The target was a UspA domain-containing protein from Alicyclobacillus.

Target sequence: MERIVVAVDGSETRKLVSMVNTLMDRFEEAELIAIYVSPAETLRFGNVPEHYEQALVERLREHVTHTLWHRLGNRVQFYNERGHPVHTICRAAVKLGANLIVIGSHTQGAVDRMLLGSTSQGVVHRSEIPVLVVKES

Starting nanobody, numbered sequentially along its chain: QVQLQESGGGLVQAGGSLRLSCAASGNISSIKLAGWYRQAPGKEREFVAGILGRFTAYADSVKGRFTISRDNAKNTVYLQMNSLKPEDTAVYYCAARFYDSDAVYWGQGTQVTVSS

The predicted pose of the binder on its target:
Amino acid sequence: MERIVVAVDGSETRKLVSMVNTLMDRFEEAELIAIYVSPAETLRFGNVPEHYEQALVERLREHVTHTLWHRLGNRVQFYNERGHPVHTICRAAVKLGANLIVIGSHTQGAVDRMLLGSTSQGVVHRSEIPVLVVKES
Amino acid sequence: QVQLQESGGGLVQAGGSLRLSCAASGNISSIKLAGWYRQAPGKEREFVAGILGRFTAYADSVKGRFTISRDNAKNTVYLQMNSLKPEDTAVYYCAARFYDSDAVYWGQGTQVTVSS
């Protein structure tokens, strides 16, 4: 196990973080790459591009590296790509040489504790790399 | 098919408070990234507040007075507006991006009028 990708969005649960920590402790030489997928379409105000999304992404980067996985030091990196979440996560994982994708279940609906969200379901369906889904309830 | 519906606007005296809601409906996933924007007559639409997960950002003109929040179970975003000023008078729009779409969705807007 050399490289683990985790999908992040600023709503990481204790369960997700704990599972990633367990994996990183067991695979002491592995690197963690946290990926956030920015929406493909950028918001605009007249002719001035909206920059608040970049500010929120930078806060997420700091949270990943200085709070969630500070103890990993140089073993954690944050990557931000713009695109469709499922396609971008799966493509990036292959490009980065990941051995595992870790993703939280983002559920919605009446029986939502047992359902996968559309991103996690899509990643499980399309990924050529093993996927670990962490149930978040 | 997907709709964002703002509510909670109205007329309020300066110094007062309002709470705006933006509810997402339709066959859509949870909100990924959301924001509140406003447009006063004769002016360009401007950013008010944004939220990504637990992280928030605010325009300087509203920082300390406005609070953005979300309820993922209700797929709803809120804007609590306190210490309102006549300068806050505008149509307020919500915008959202969802986990299962690349598109930005906009609400139709709700009028906020702050009288002196």

All structures and binding effects described here, however plausible, were computed rather than measured.

Introducing A57Q into CDR2 of the binder gave tighter predicted binding. Both alanine and glutamine lay against the target's Leu56, while the binder's Arg97 gained contact with the target's Glu53. The longer side chain may have covered the helix better, though the contacts offered little explanation. This variant became the parent for further changes.

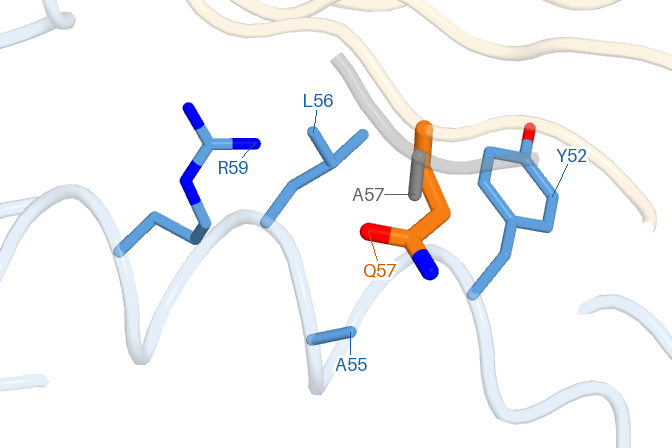
A57Q beside the target's Tyr52, Ala55, Leu56 and Arg59, with the old side chain gray, the new one orange and target residues blue. The close-ups each come from a single predicted structure, whose polar contacts are dashed; the description keeps to bonds found in a majority of the models.

Following R54I in CDR2, the target was predicted to be bound less well than by the parent. Isoleucine preserved the backbone-to-backbone hydrogen bond with the target's Gly10 but lacked arginine's additional bonds to the backbone of Gly10 and Glu12. A hydrocarbon side chain cannot donate such bonds, which may have mattered in this parent.

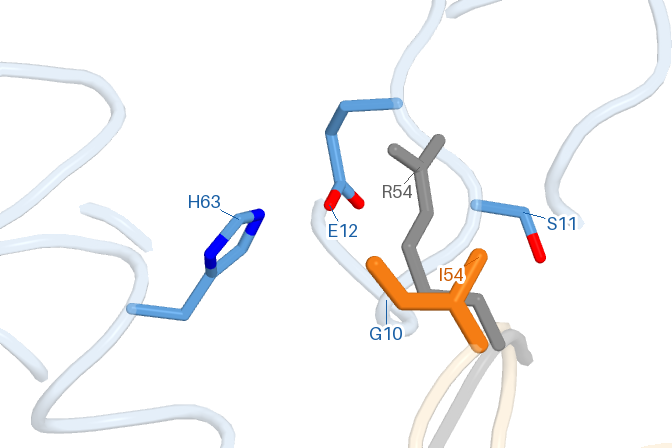
R54I beside the target's Gly10, Ser11, Glu12 and His63.

Variant G53A had lower predicted affinity than the parent. This CDR2 glycine had only grazed the target's Asp9 to Ser11. Alanine pressed against Gly10, and the neighboring binder residue, Arg54, lost backbone hydrogen bonds with that loop. Even a methyl group apparently disturbed the close approach of the chains.

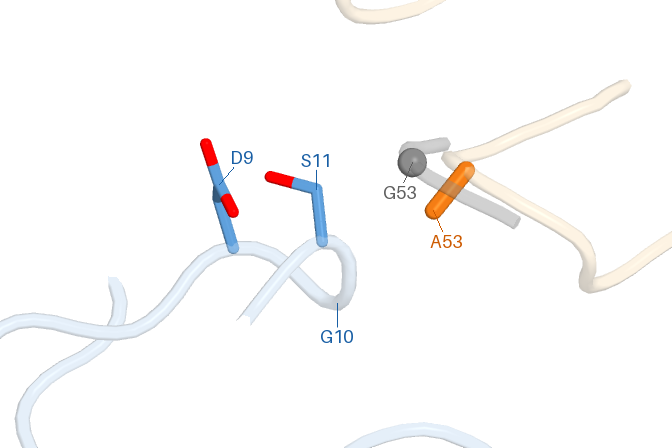
G53A beside the target's Asp9, Gly10 and Ser11.

Against the parent, D100Q in CDR3 was predicted to tie. Aspartate had skirted the target's His84 and Ser118, and glutamine merely brushed Ser118. With so little contact, the charge probably counted for little.

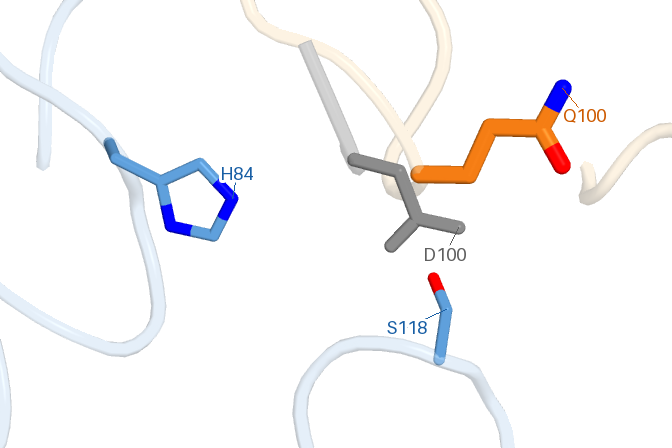
D100Q near the target's His84 and Ser118.

Together, R97S and D102G in CDR3 made a tighter binder in the prediction. Ser97 retained contact with the target's Pro39 but gave up arginine's salt bridge to Glu53 and hydrogen bond to Glu41. At binder position 102, the backbone hydrogen bond moved from the target's Glu41 to Ala40. The binder's Leu33 and Val104 now reached Pro39, suggesting that smaller residues let nonpolar surfaces settle together. Both changes were carried forward, their separate contributions unknown.

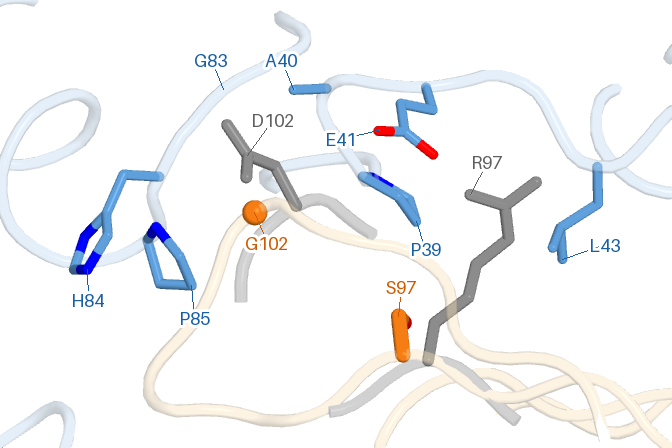
R97S and D102G near the target's Pro39, Ala40, Glu41 and His84.

The combination of S29A, L33Y, L52I and R54Y greatly diminished predicted affinity. In CDR1, Ala29 remained peripheral, while Tyr33 met the target's Leu56 but lost leucine's contacts with Pro39 and Glu53. Ile52 kept the same partners, and Tyr54 lacked arginine's extra hydrogen bonds. The binder's Tyr37 also parted from the target's Tyr52. The aromatic ring at position 33 may have been too bulky, but no change was isolated.

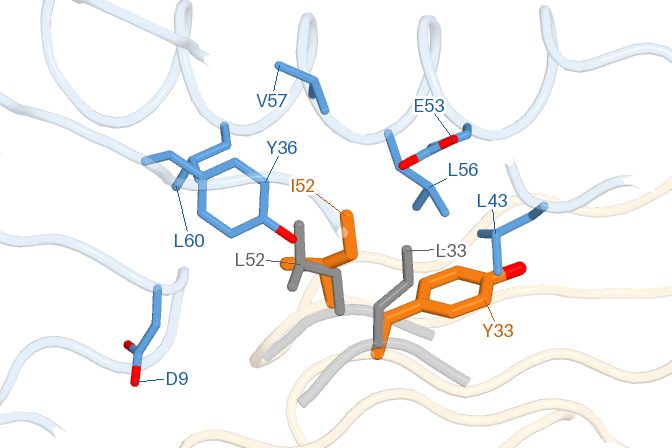
L33Y and L52I near the target's Tyr36, Leu43, Glu53 and Leu56.

With L52V introduced alone, modelled binding loosened. Valine still touched the target's Tyr36 and Leu56, while nearby the binder's Gly53 gained a backbone hydrogen bond to Asp9 and its Arg54 lost a bond to Gly10. The shorter, beta-branched side chain probably filled this hydrophobic site less well.

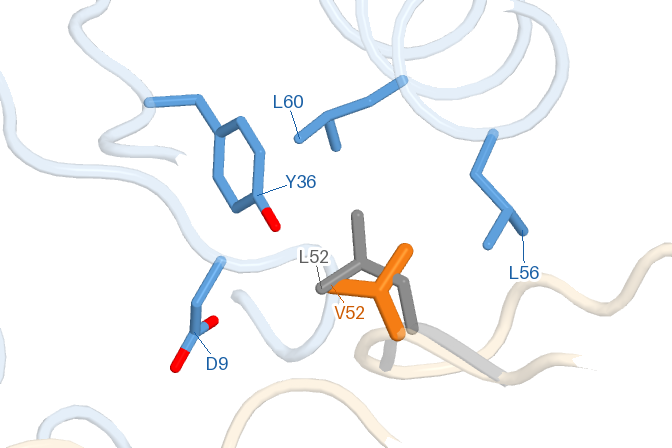
L52V beside the target's Tyr36, Leu56 and Leu60.

After A103R in CDR3, the target was expected to be bound as well as by the parent. Alanine had made no lasting contact, and arginine only glanced off the target's Glu41. An opposite charge nearby evidently added little without forming a salt bridge.

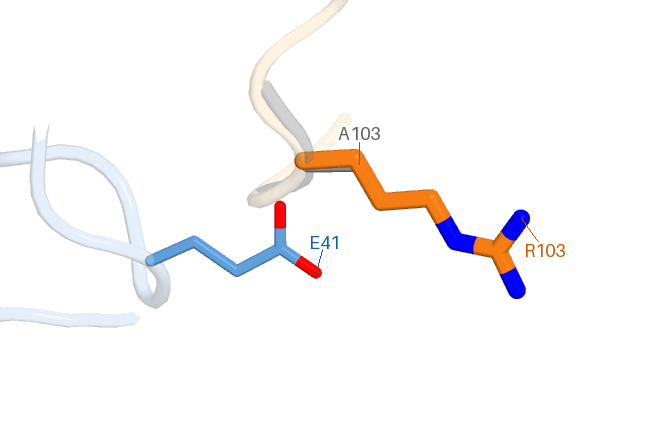
A103R near the target's Glu41.

The variant combining S29G, Q57L, Y99D and D100S had higher predicted affinity. Gly29 stayed at the margin, Leu57 lay against the target's Tyr52 and Leu56, and Ser100 preserved a backbone hydrogen bond to His84. In CDR3, Asp99 exchanged tyrosine's contacts with the target's Asp9 for contact with Ser118, keeping the backbone bond to Thr119. The binder's Arg70 gained a hydrogen bond to Ser11, and its Lys32 now formed a salt bridge with Asp9. Removing the ring may have opened that acid to the lysine. All four changes entered the parent.

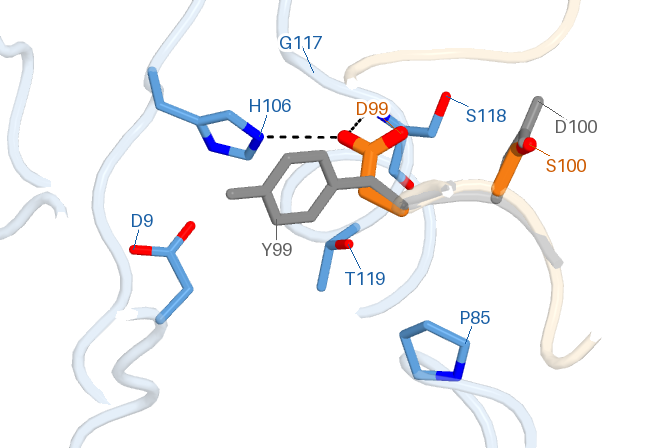
Y99D and D100S near the target's Asp9, Pro85, Ser118 and Thr119.

Against this parent, K32N, D99Y, S100D and G102S together lost heavily in predicted binding. Asn32 hydrogen-bonded to the target's Tyr36 but could not replace lysine's salt bridge to Asp9. Tyr99 returned to Asp9 without the Thr119 bond, Asp100 lost the bond to His84, and Ser102 kept the one to Ala40. Removing the charge pair plausibly deepened the loss, although it was not tested separately.

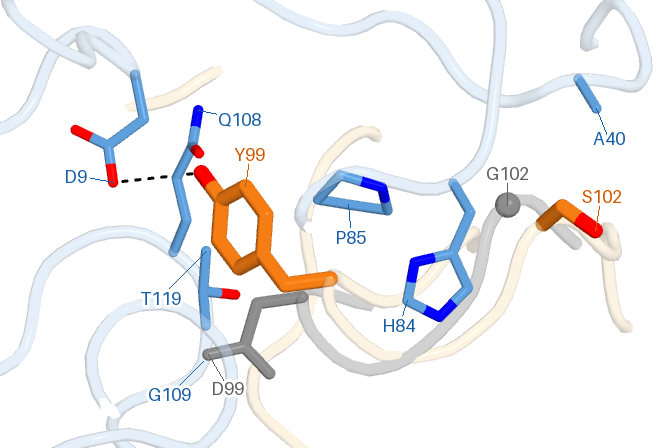
D99Y and G102S near the target's Asp9, Ala40, His84 and Thr119.

S97R with D99Y made a looser binder in the model. Arg97 recovered its salt bridge to the target's Glu53 but also approached the like-charged Arg82, and the binder's Val104 lost contact with Pro39. Tyr99 again favored Asp9 at the expense of Ser118 and Thr119. The restored polar bonds apparently failed to repay these costs.

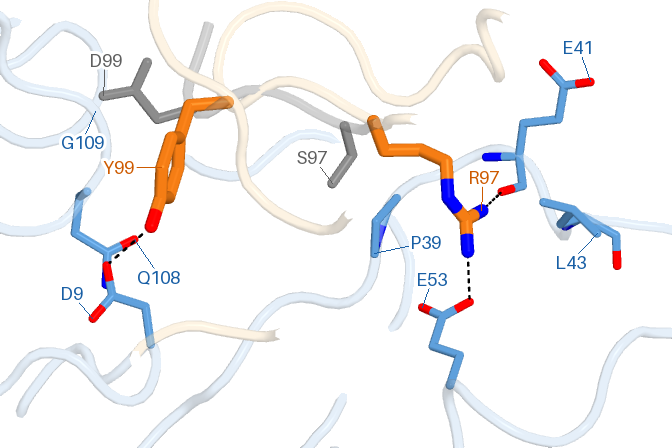
S97R and D99Y near the target's Asp9, Pro39, Glu41 and Glu53.

L57A left predicted affinity essentially intact. Alanine retained the target's Leu56 but no longer reached Tyr52, and the bond from the binder's Arg70 to Ser11 disappeared. Neither contact seemed essential, so the earlier benefit of enlarging position 57 may have depended on the side chain or its surroundings. The parent kept leucine.

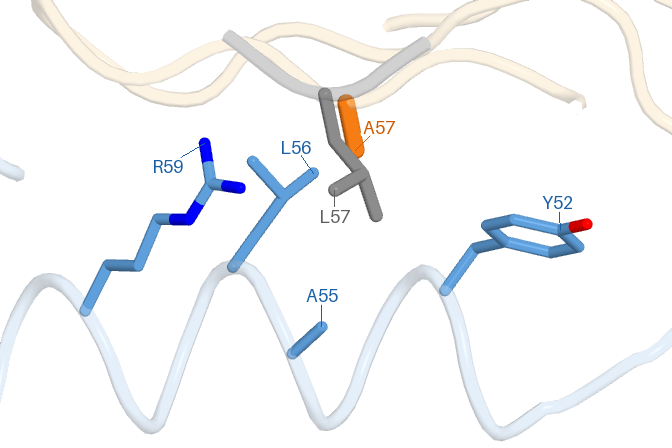
L57A beside the target's Tyr52, Ala55, Leu56 and Arg59.

Introducing L57V, D99Y, S101T and G102S gave looser computed binding. Val57 traded the target's Tyr52 for Ala55, Thr101 remained marginal, and Ser102 added contacts with Gly83 and His84. Tyr99 once more lacked the Thr119 bond, and the binder's Val104 lost its backbone bond to Glu41. The recurrence of D99Y in losing variants cast suspicion on it without proving it responsible.

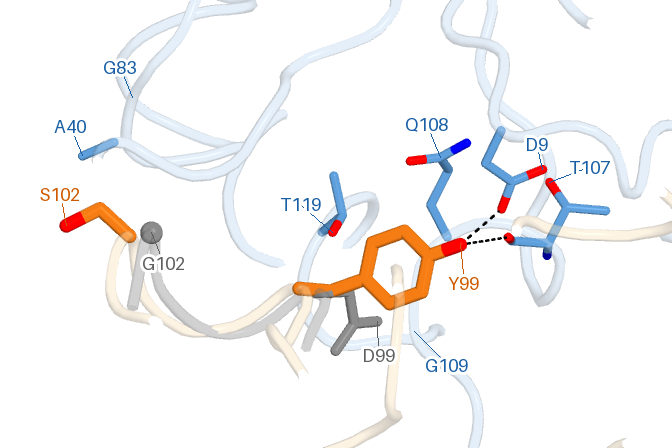
D99Y and G102S near the target's Asp9, Ala40, Gly83 and Thr119.

Following L52M, F55L, S97A and S100A, the target was predicted to be held less tightly. Met52 extended to the target's Val57 and Leu60, but Leu55, also in CDR2, lost phenylalanine's contact with Gly10. Ala97 stayed against Pro39, and Ala100 switched its backbone bond from His84 to Ser118. The phenyl ring may have spanned the target's loop and helix better than leucine could.

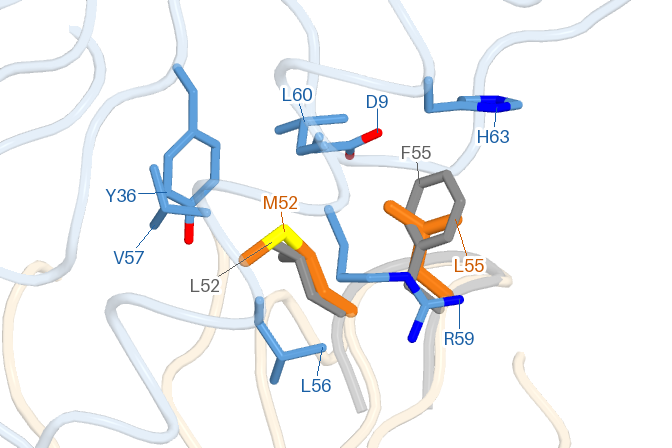
L52M and F55L near the target's Tyr36, Leu56, Leu60 and His63.

Variant R54I, now made in the later parent, had similar predicted affinity. As before, isoleucine kept only the backbone pairing with the target's Gly10. The contacts did not explain why the same loss was tolerated this time, but arginine was evidently not indispensable. It nevertheless remained in the parent.

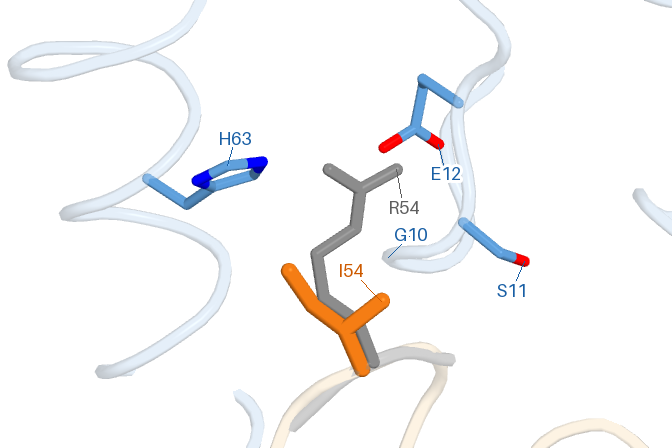
R54I beside the target's Gly10, Ser11 and Glu12.

Against the parent, I51D, L52V, F55L and F98G together lost on predicted binding. Asp51 stayed at the fringe of the target's Leu56, Val52 added Leu60, and Leu55 relinquished Gly10 and Arg59. Gly98 lost a faint contact with Pro85, and the binder's Asp99 lost its Thr119 bond. L52V had already been unfavorable alone, and removing hydrophobic bulk at positions 51 and 98 may also have unsettled the binder's loops.

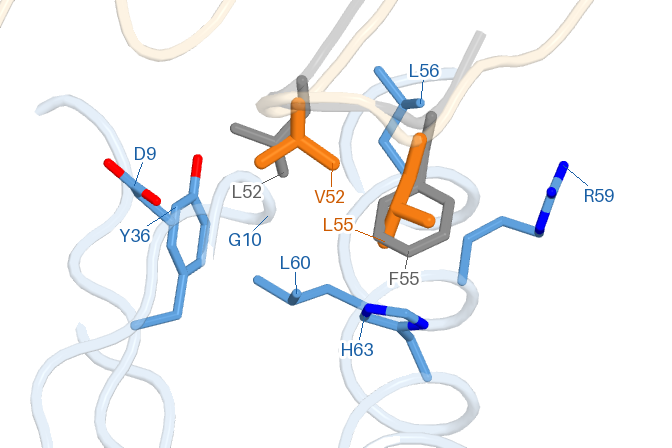
L52V and F55L near the target's Gly10, Tyr36, Leu56 and Arg59.

The best design carried S29G, A57L, R97S, Y99D, D100S and D102G. Its predicted binding far surpassed that of the starting nanobody, with a confidently modelled interface.

Final sequence: QVQLQESGGGLVQAGGSLRLSCAASGNIGSIKLAGWYRQAPGKEREFVAGILGRFTLYADSVKGRFTISRDNAKNTVYLQMNSLKPEDTAVYYCAASFDSSGAVYWGQGTQVTVSS

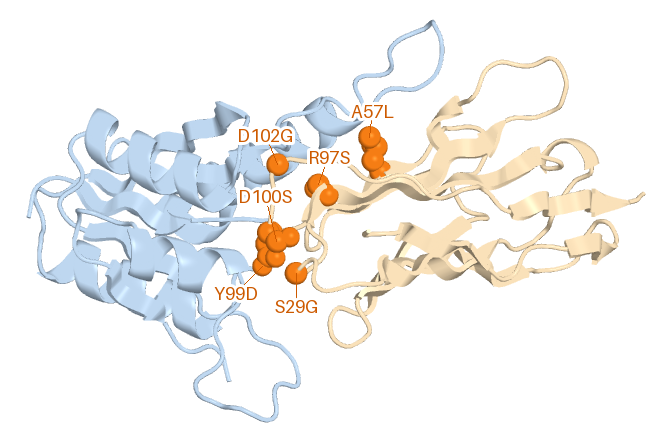
The final complex, with the target pale blue, the binder pale orange and side chains differing from the start as orange spheres.

For this target, the predictions favored a close hydrophobic fit supported by backbone hydrogen bonds. In CDR2, that meant leucine at 52 against the target's Tyr36 and Leu56, glycine at 53 beside Gly10, and phenylalanine at 55 reaching from Gly10 to Arg59, Leu60 and His63. The binder's Leu33 and Val104 covered the target's Pro39 and Leu43, while its framework residues Tyr37, Arg45, Phe47 and Trp106 met the target's Phe45, Tyr52 and Leu43.

On evidence from combined changes, the predictions also favored small residues at binder positions 97 and 102, aspartate at 99 beside the target's Ser118 and Thr119, and lysine at 32 opposite its Asp9. Binder positions 54, 57, 100 and 103 tolerated substitution in at least one parent. The clearest things to avoid were a side chain at 53 and valine at 52. Less certainly, the predictions disfavored tyrosine at 33 or 99, leucine at 55 and arginine at 97, even where these brought new contacts.